User: The target is a YtkA-like domain-containing protein from Sphaerochaeta.

Target sequence: MLNLQAKVEMQVQPVQESKEQLLTLSFALTGEPSQKQVHIVAGNQKSTWVVKAQGDEKGRYTIGPLSMGRDVLLPQGRWDLSILSEDGQTVKESFVVSYQTPRDLVAYDKATKTIALGDVSAMLTLYGDTDTPLSVQQLEPEATYVLDETVKKAVVYLEQQETTYIISN

Starting binder: MPKSVKVEFDGKVYEKRLADLREFEDGNFPDSTMFLFTIQDDLFVLRVTPDNEVFVHYPNKAYKADDAGLAKVPKQ

Modelled complex:
């Protein structure tokens, strides 16, 4: 009999310089031979993904990376998963998609001209009217930085996330 | 409920009879009837709504069948 061995693990990774996010799911099945193909229908009320997955020697499966597209965030919350074996068995499960949004990592309040970081470090590069930086500095997690009127553009680079945010002043 | 759907895929039109497809239950669309099928070893889901609208899902997008029952699905 086909069963999930543990909860479905999910990972969400951002794509550099876009709003695109990549979803990866991992799970293990009991009663399924390793290398056996299953059909996956995963989604929520707003989207559905249909993919094939091949198990490894230990009955473990990895699905993805899956994307909603270049400008669409993954819906957070509960997703339903249907795993369909070739012999007609169906395993139904759910998992929760959660992630820090781009606004949770780097926020800009235009009224106060304040950059605010979440629980991430960043390299801040400020530019004025030329391509020569006015300053380059490291910001610690939860830091704030107020832009003065000489700054035309601020570039916030998150090294661990390999993501760049560009703020125009 | 329509008896078939036509899928335009990779320059060819395939007709799939719903009676030949594997019906399954899916939590994402509880009011719809869901069917699993393949074309060229690629996996598709046919979704028929309570209003008899027909969608073909592949792999992360849904394509609505037109009034003639044809869904145009780009190969990924």

All structures and binding effects here are computational predictions, with no experimental measurements behind them.

With the starting binder as the reference, is binding tighter or looser after the mutation F44W?

Advisor: Looser, by prediction. Binder F44, on strand 5, only grazes target V50. The tryptophan candidate has no reliable bound pose, so contacts cannot explain the loss, though the larger ring may be hard to accommodate. F44 stays.

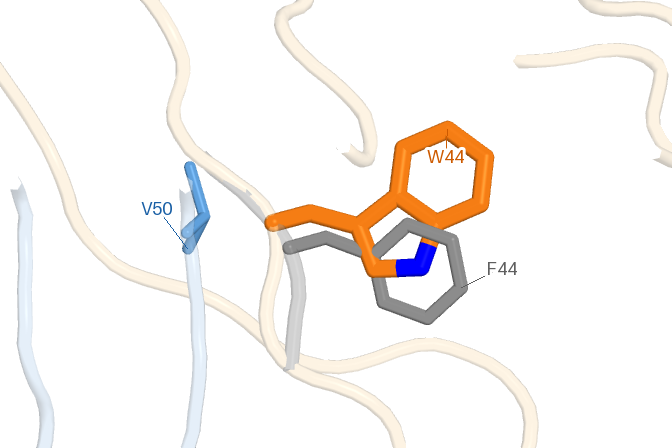
F44W is shown beside target V50, with the old side chain in gray, the new one in orange and target residues in blue. Throughout, dashed lines are the polar contacts of just the one model drawn; the text goes by what most predictions agree on, which may be fewer bonds.

User: Does the N60L candidate bind less or more avidly than the reference?

Advisor: Less avidly, the predictions say. From a binder loop, N60 rests against target W49 and hydrogen-bonds to the backbone of target S67. The leucine candidate's placement is uncertain, but its side chain cannot form that bond, which may account for the loss. N60 is kept.

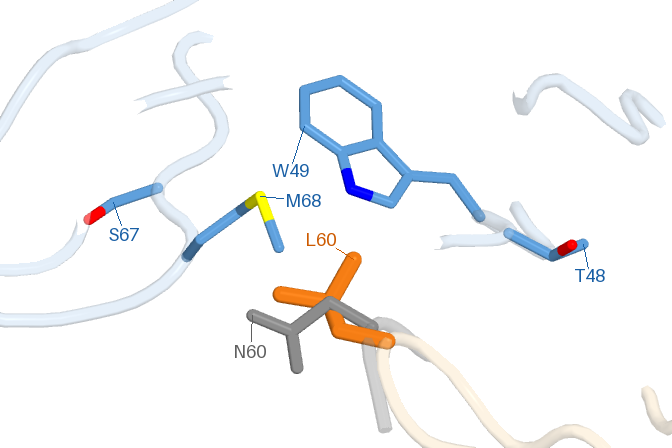
N60L is shown with target T48, W49, S67 and M68.

User: True or false: compared with the reference, R22L changes binding very little.

Advisor: False; predicted binding deteriorates. R22, on binder strand 3, lies against target L84 and G88 and hydrogen-bonds to target T90 and the backbone of S85 and Q89. No dependable pose emerges with leucine, which presumably misses the reach and hydrogen-bond donors of arginine. The reference stands.

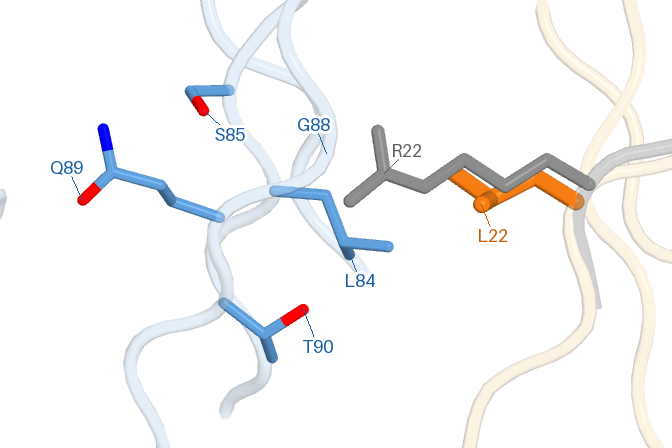
R22L is shown with target L84, S85, G88, Q89 and T90.

User: Is complex formation favoured or disfavoured by F24I?

Advisor: Disfavoured in the model. F24, on binder strand 3, covers the hydrophobic target residues V41 and L84. The isoleucine candidate cannot be placed with confidence; perhaps a smaller, branched side chain fails to span that patch as the ring does. F24 remains.

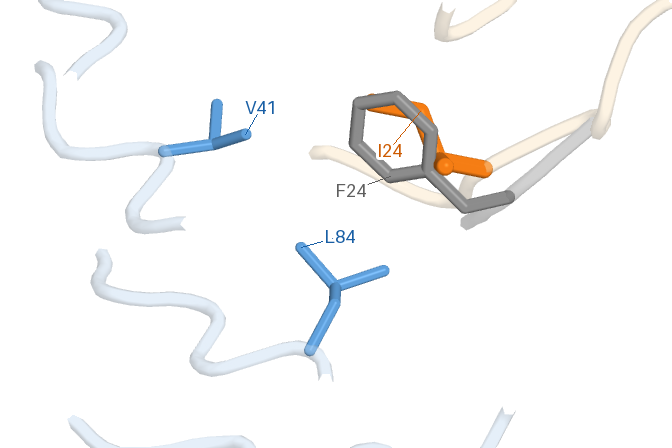
F24I is shown with target V41 and L84.

User: Is L43P a favourable change for binding?

Advisor: Yes, and the predicted gain is large. On binder strand 5, proline meets the same target residues as leucine: H39, V50, V51 and K52. Elsewhere, binder F24 adds contact with target S82. Such similar contacts hardly explain the size of the effect. Proline restricts the backbone, so it may hold this region in a shape suited to the target. This candidate becomes the reference.

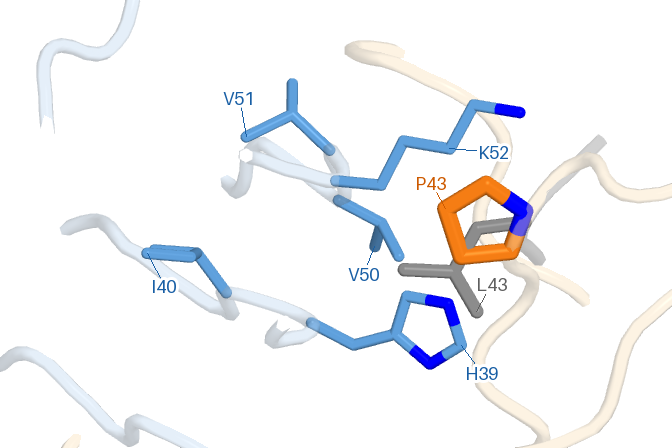
L43P is shown with target H39, I40, V50, V51 and K52.

User: Tighter or looser binding after F24V?

Advisor: Looser, as computed. Binder F24 now spans target V41, S82 and L84, whereas valine reaches only L84. Binder D26 also loses its hydrogen bond to target S82, although binder D42 gains a salt bridge with target K52. Together with F24I, this suggests that the patch needs a broad side chain as well as a hydrophobic one. The reference keeps F24.

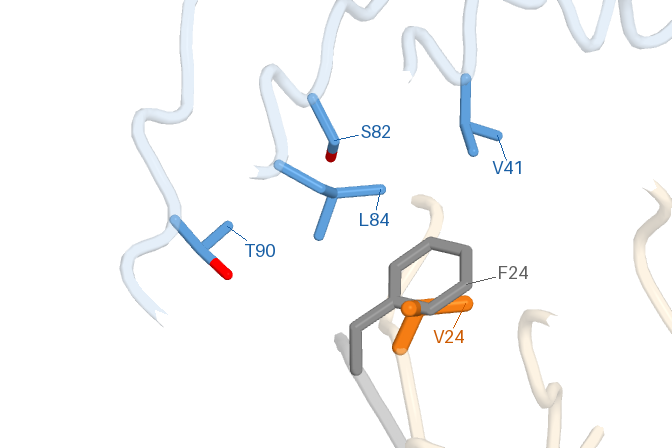
F24V is shown with target V41, S82, L84 and T90.

User: Does the R22S candidate bind less or more avidly than the reference?

Advisor: Far less avidly, by prediction. Binder R22 lies along target L84 and G88, with hydrogen bonds to target T90 and the backbone of S85, G88 and Q89. Serine makes no lasting contact with the target. It is polar, but probably much too short to reach those partners. R22 stays.

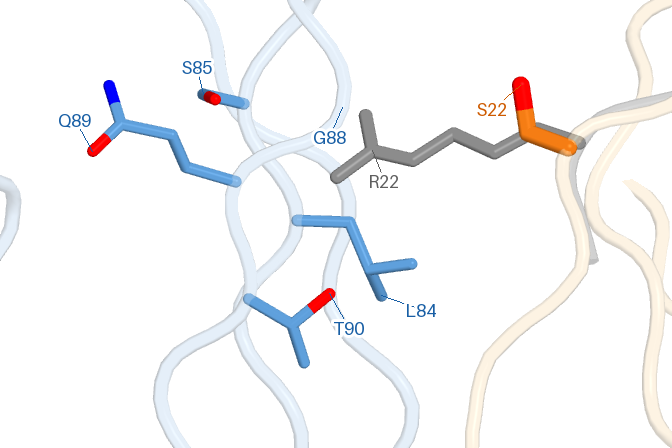
R22S is shown with target L84, S85, G88, Q89 and T90.

User: True or false: N28A makes very little difference to binding.

Advisor: False; predicted binding improves. In the reference, binder loop residue N28 touches target G43 and N44 and hydrogen-bonds to their backbone. Alanine sits against target N44 and D80, while its own backbone hydrogen-bonds to target Q45. The smaller side chain may let the loop settle better, without the cost of stripping water from an amide. N28A joins L43P in the reference.

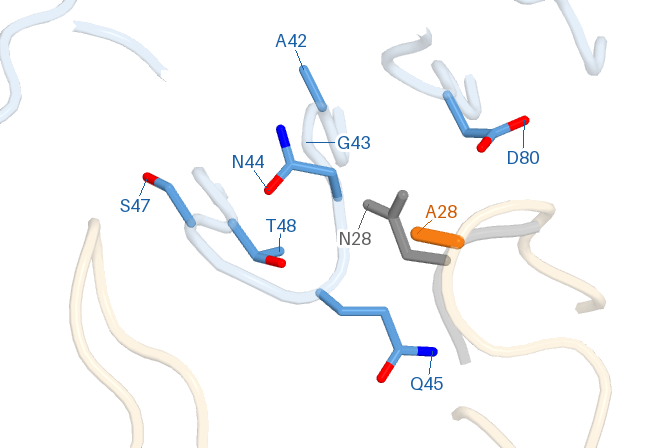
N28A is shown with target residues including G43, N44, Q45 and D80.

User: Is complex formation favoured or disfavoured by P43L?

Advisor: Disfavoured, according to the predictions. Restoring leucine keeps proline's contacts with target H39, V50 and V51 and adds K52, which proline's side chain no longer meets in this reference. Meanwhile, binder L36 loses contact with target L84. Proline is thus preferred with either residue at binder position 28, consistent with an effect on backbone shape. P43 is retained.

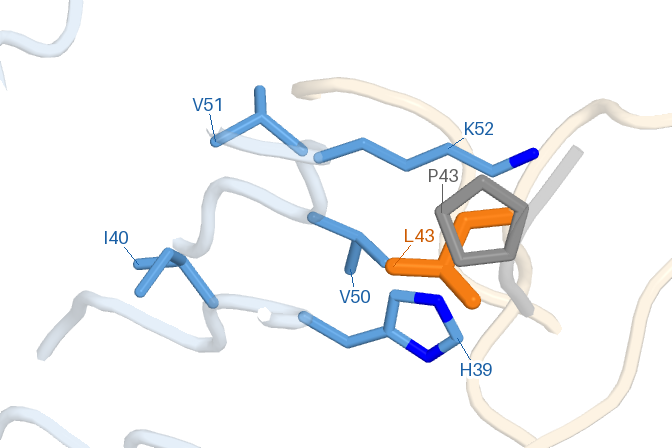
P43L is shown with target H39, I40, V50, V51 and K52.

User: Is F29I a favourable mutation for binding?

Advisor: No, it is predicted to be unfavourable. F29, in a binder loop, leans on target Q45, while isoleucine finds no stable contact with the target. A new hydrogen bond from binder R47 to target T48 apparently does not compensate. A flat ring may offer the glutamine a better surface to lie against. F29 stays.

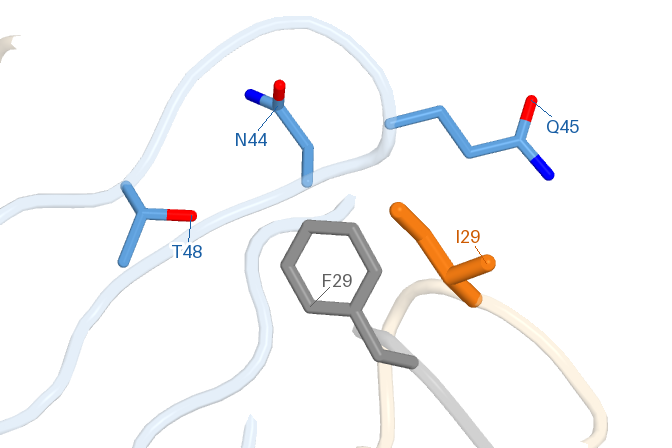
F29I is shown with target N44, Q45 and T48.

User: Tighter or looser after P59M?

Advisor: Neither, really; predicted binding is about the same. Binder loop residue P59 forms a backbone-to-backbone hydrogen bond with target V50, and methionine preserves it. Because the contact runs through the main chain, the side chain plausibly matters less here. The reference keeps P59.

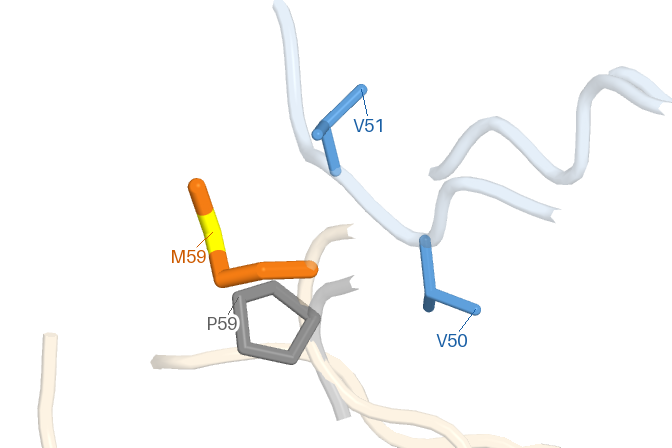
P59M is shown with target V50 and V51.

User: Does the H57M candidate bind less or more avidly than the reference?

Advisor: Far less avidly in the model. H57, on binder strand 6, only brushes target T48 and V50, while methionine makes fuller contact with T48. However, the backbone hydrogen bond with target V50 moves from binder P59 to binder N60. That suggests a costly shift of the neighbouring loop, which histidine may help to position. H57 remains.

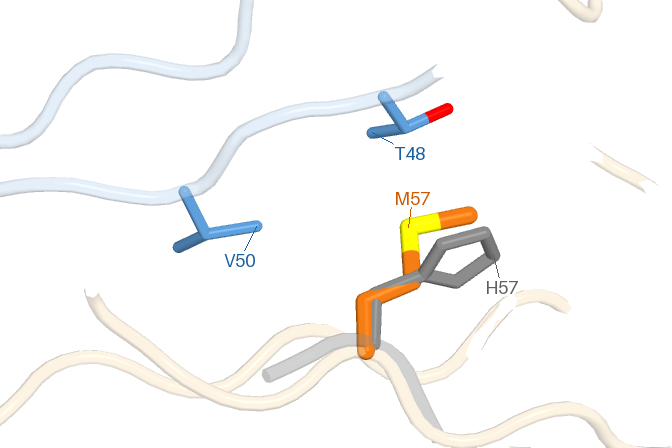
H57M is shown with target T48 and V50.

User: True or false: compared with the reference, L36V changes binding very little.

Advisor: False; computed binding deteriorates. On binder strand 4, both leucine and valine touch target H39 and L84, so the contacts do not explain the difference. The shorter valine may fill the space less snugly. L36 is kept.

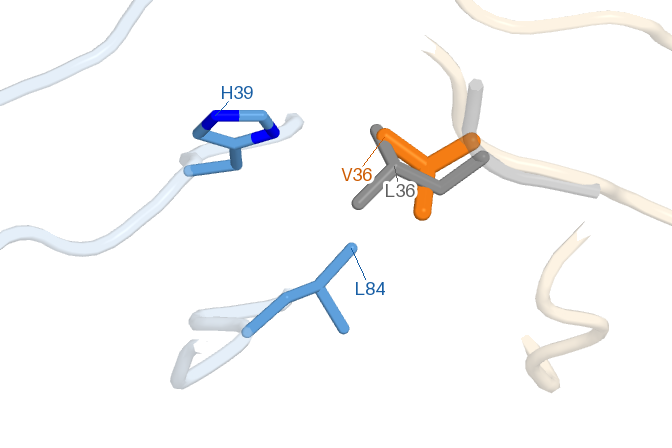
L36V is shown with target H39 and L84.

User: Is complex formation favoured or disfavoured by R22V?

Advisor: Disfavoured, by prediction. Valine merely skims target L84, giving up binder R22's contact with target G88 and its hydrogen bonds to target S85, Q89 and T90. Leucine, serine and valine all fall short, suggesting that this site needs length and hydrogen-bond donors together. The reference is unchanged.

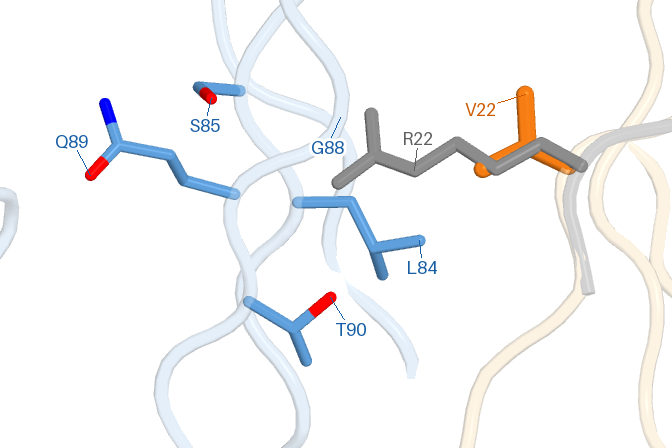
R22V is shown with target L84, S85, G88, Q89 and T90.

User: Is F29L a favourable change for binding?

Advisor: No, unfavourable as modelled. Leucine trades binder F29's packing against target Q45 for glancing contacts with target N44, Q45 and T48. Binder A28 gains contact with target G43, but binder D26 loses its hydrogen bond to target S82. As with isoleucine, an aliphatic side chain seems a poor substitute for the ring. F29 stays.

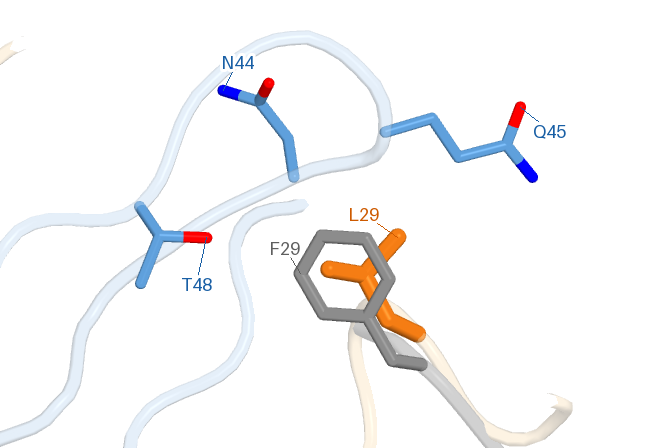
F29L is shown with target N44, Q45 and T48.

User: Which candidate is best overall, and what does this target want from a binder?

Advisor: The best is L43P+N28A, predicted to bind far better than the starting binder, with a confidently modelled interface.

Its sequence is: MPKSVKVEFDGKVYEKRLADLREFEDGAFPDSTMFLFTIQDDPFVLRVTPDNEVFVHYPNKAYKADDAGLAKVPKQ

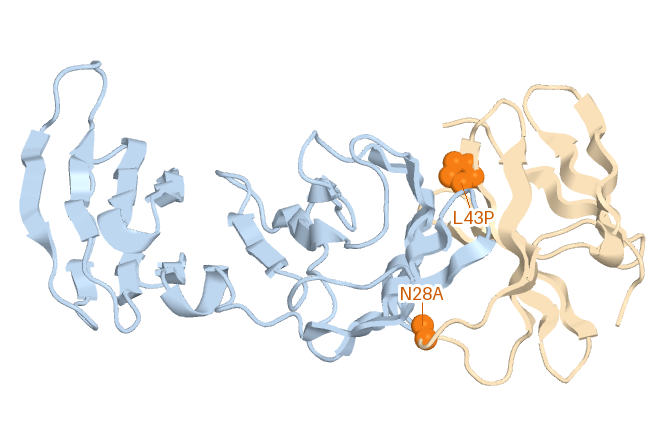
The whole complex is shown with the target in pale blue, the binder in pale orange and the L43P+N28A side chains as orange spheres.

The predictions favour a long hydrogen-bond donor, arginine, at binder position 22, reaching target T90 and the nearby backbone. They favour aromatic rings at binder position 24, across target V41, S82 and L84, and at position 29, against target Q45. Proline is preferred at binder position 43, beside target H39, V50 and V51, as are a small alanine at 28, by target N44 and D80, and leucine at 36, against target H39 and L84.

Around these, the model shows a salt bridge from binder E25 to target K92, hydrogen bonds from binder D26 to target S82 and binder D41 to target K52, and binder V45 against target V50, though no mutation tests those positions. Binder position 59 accepts proline or methionine, both keeping the backbone bond to target V50.

The predictions argue against shortening binder R22 or L36, replacing the rings of F24 or F29 with aliphatic side chains, and putting leucine in place of N60. They also favour keeping binder F44 and H57: both touch the target only lightly, yet the mutation tried at each weakens predicted binding.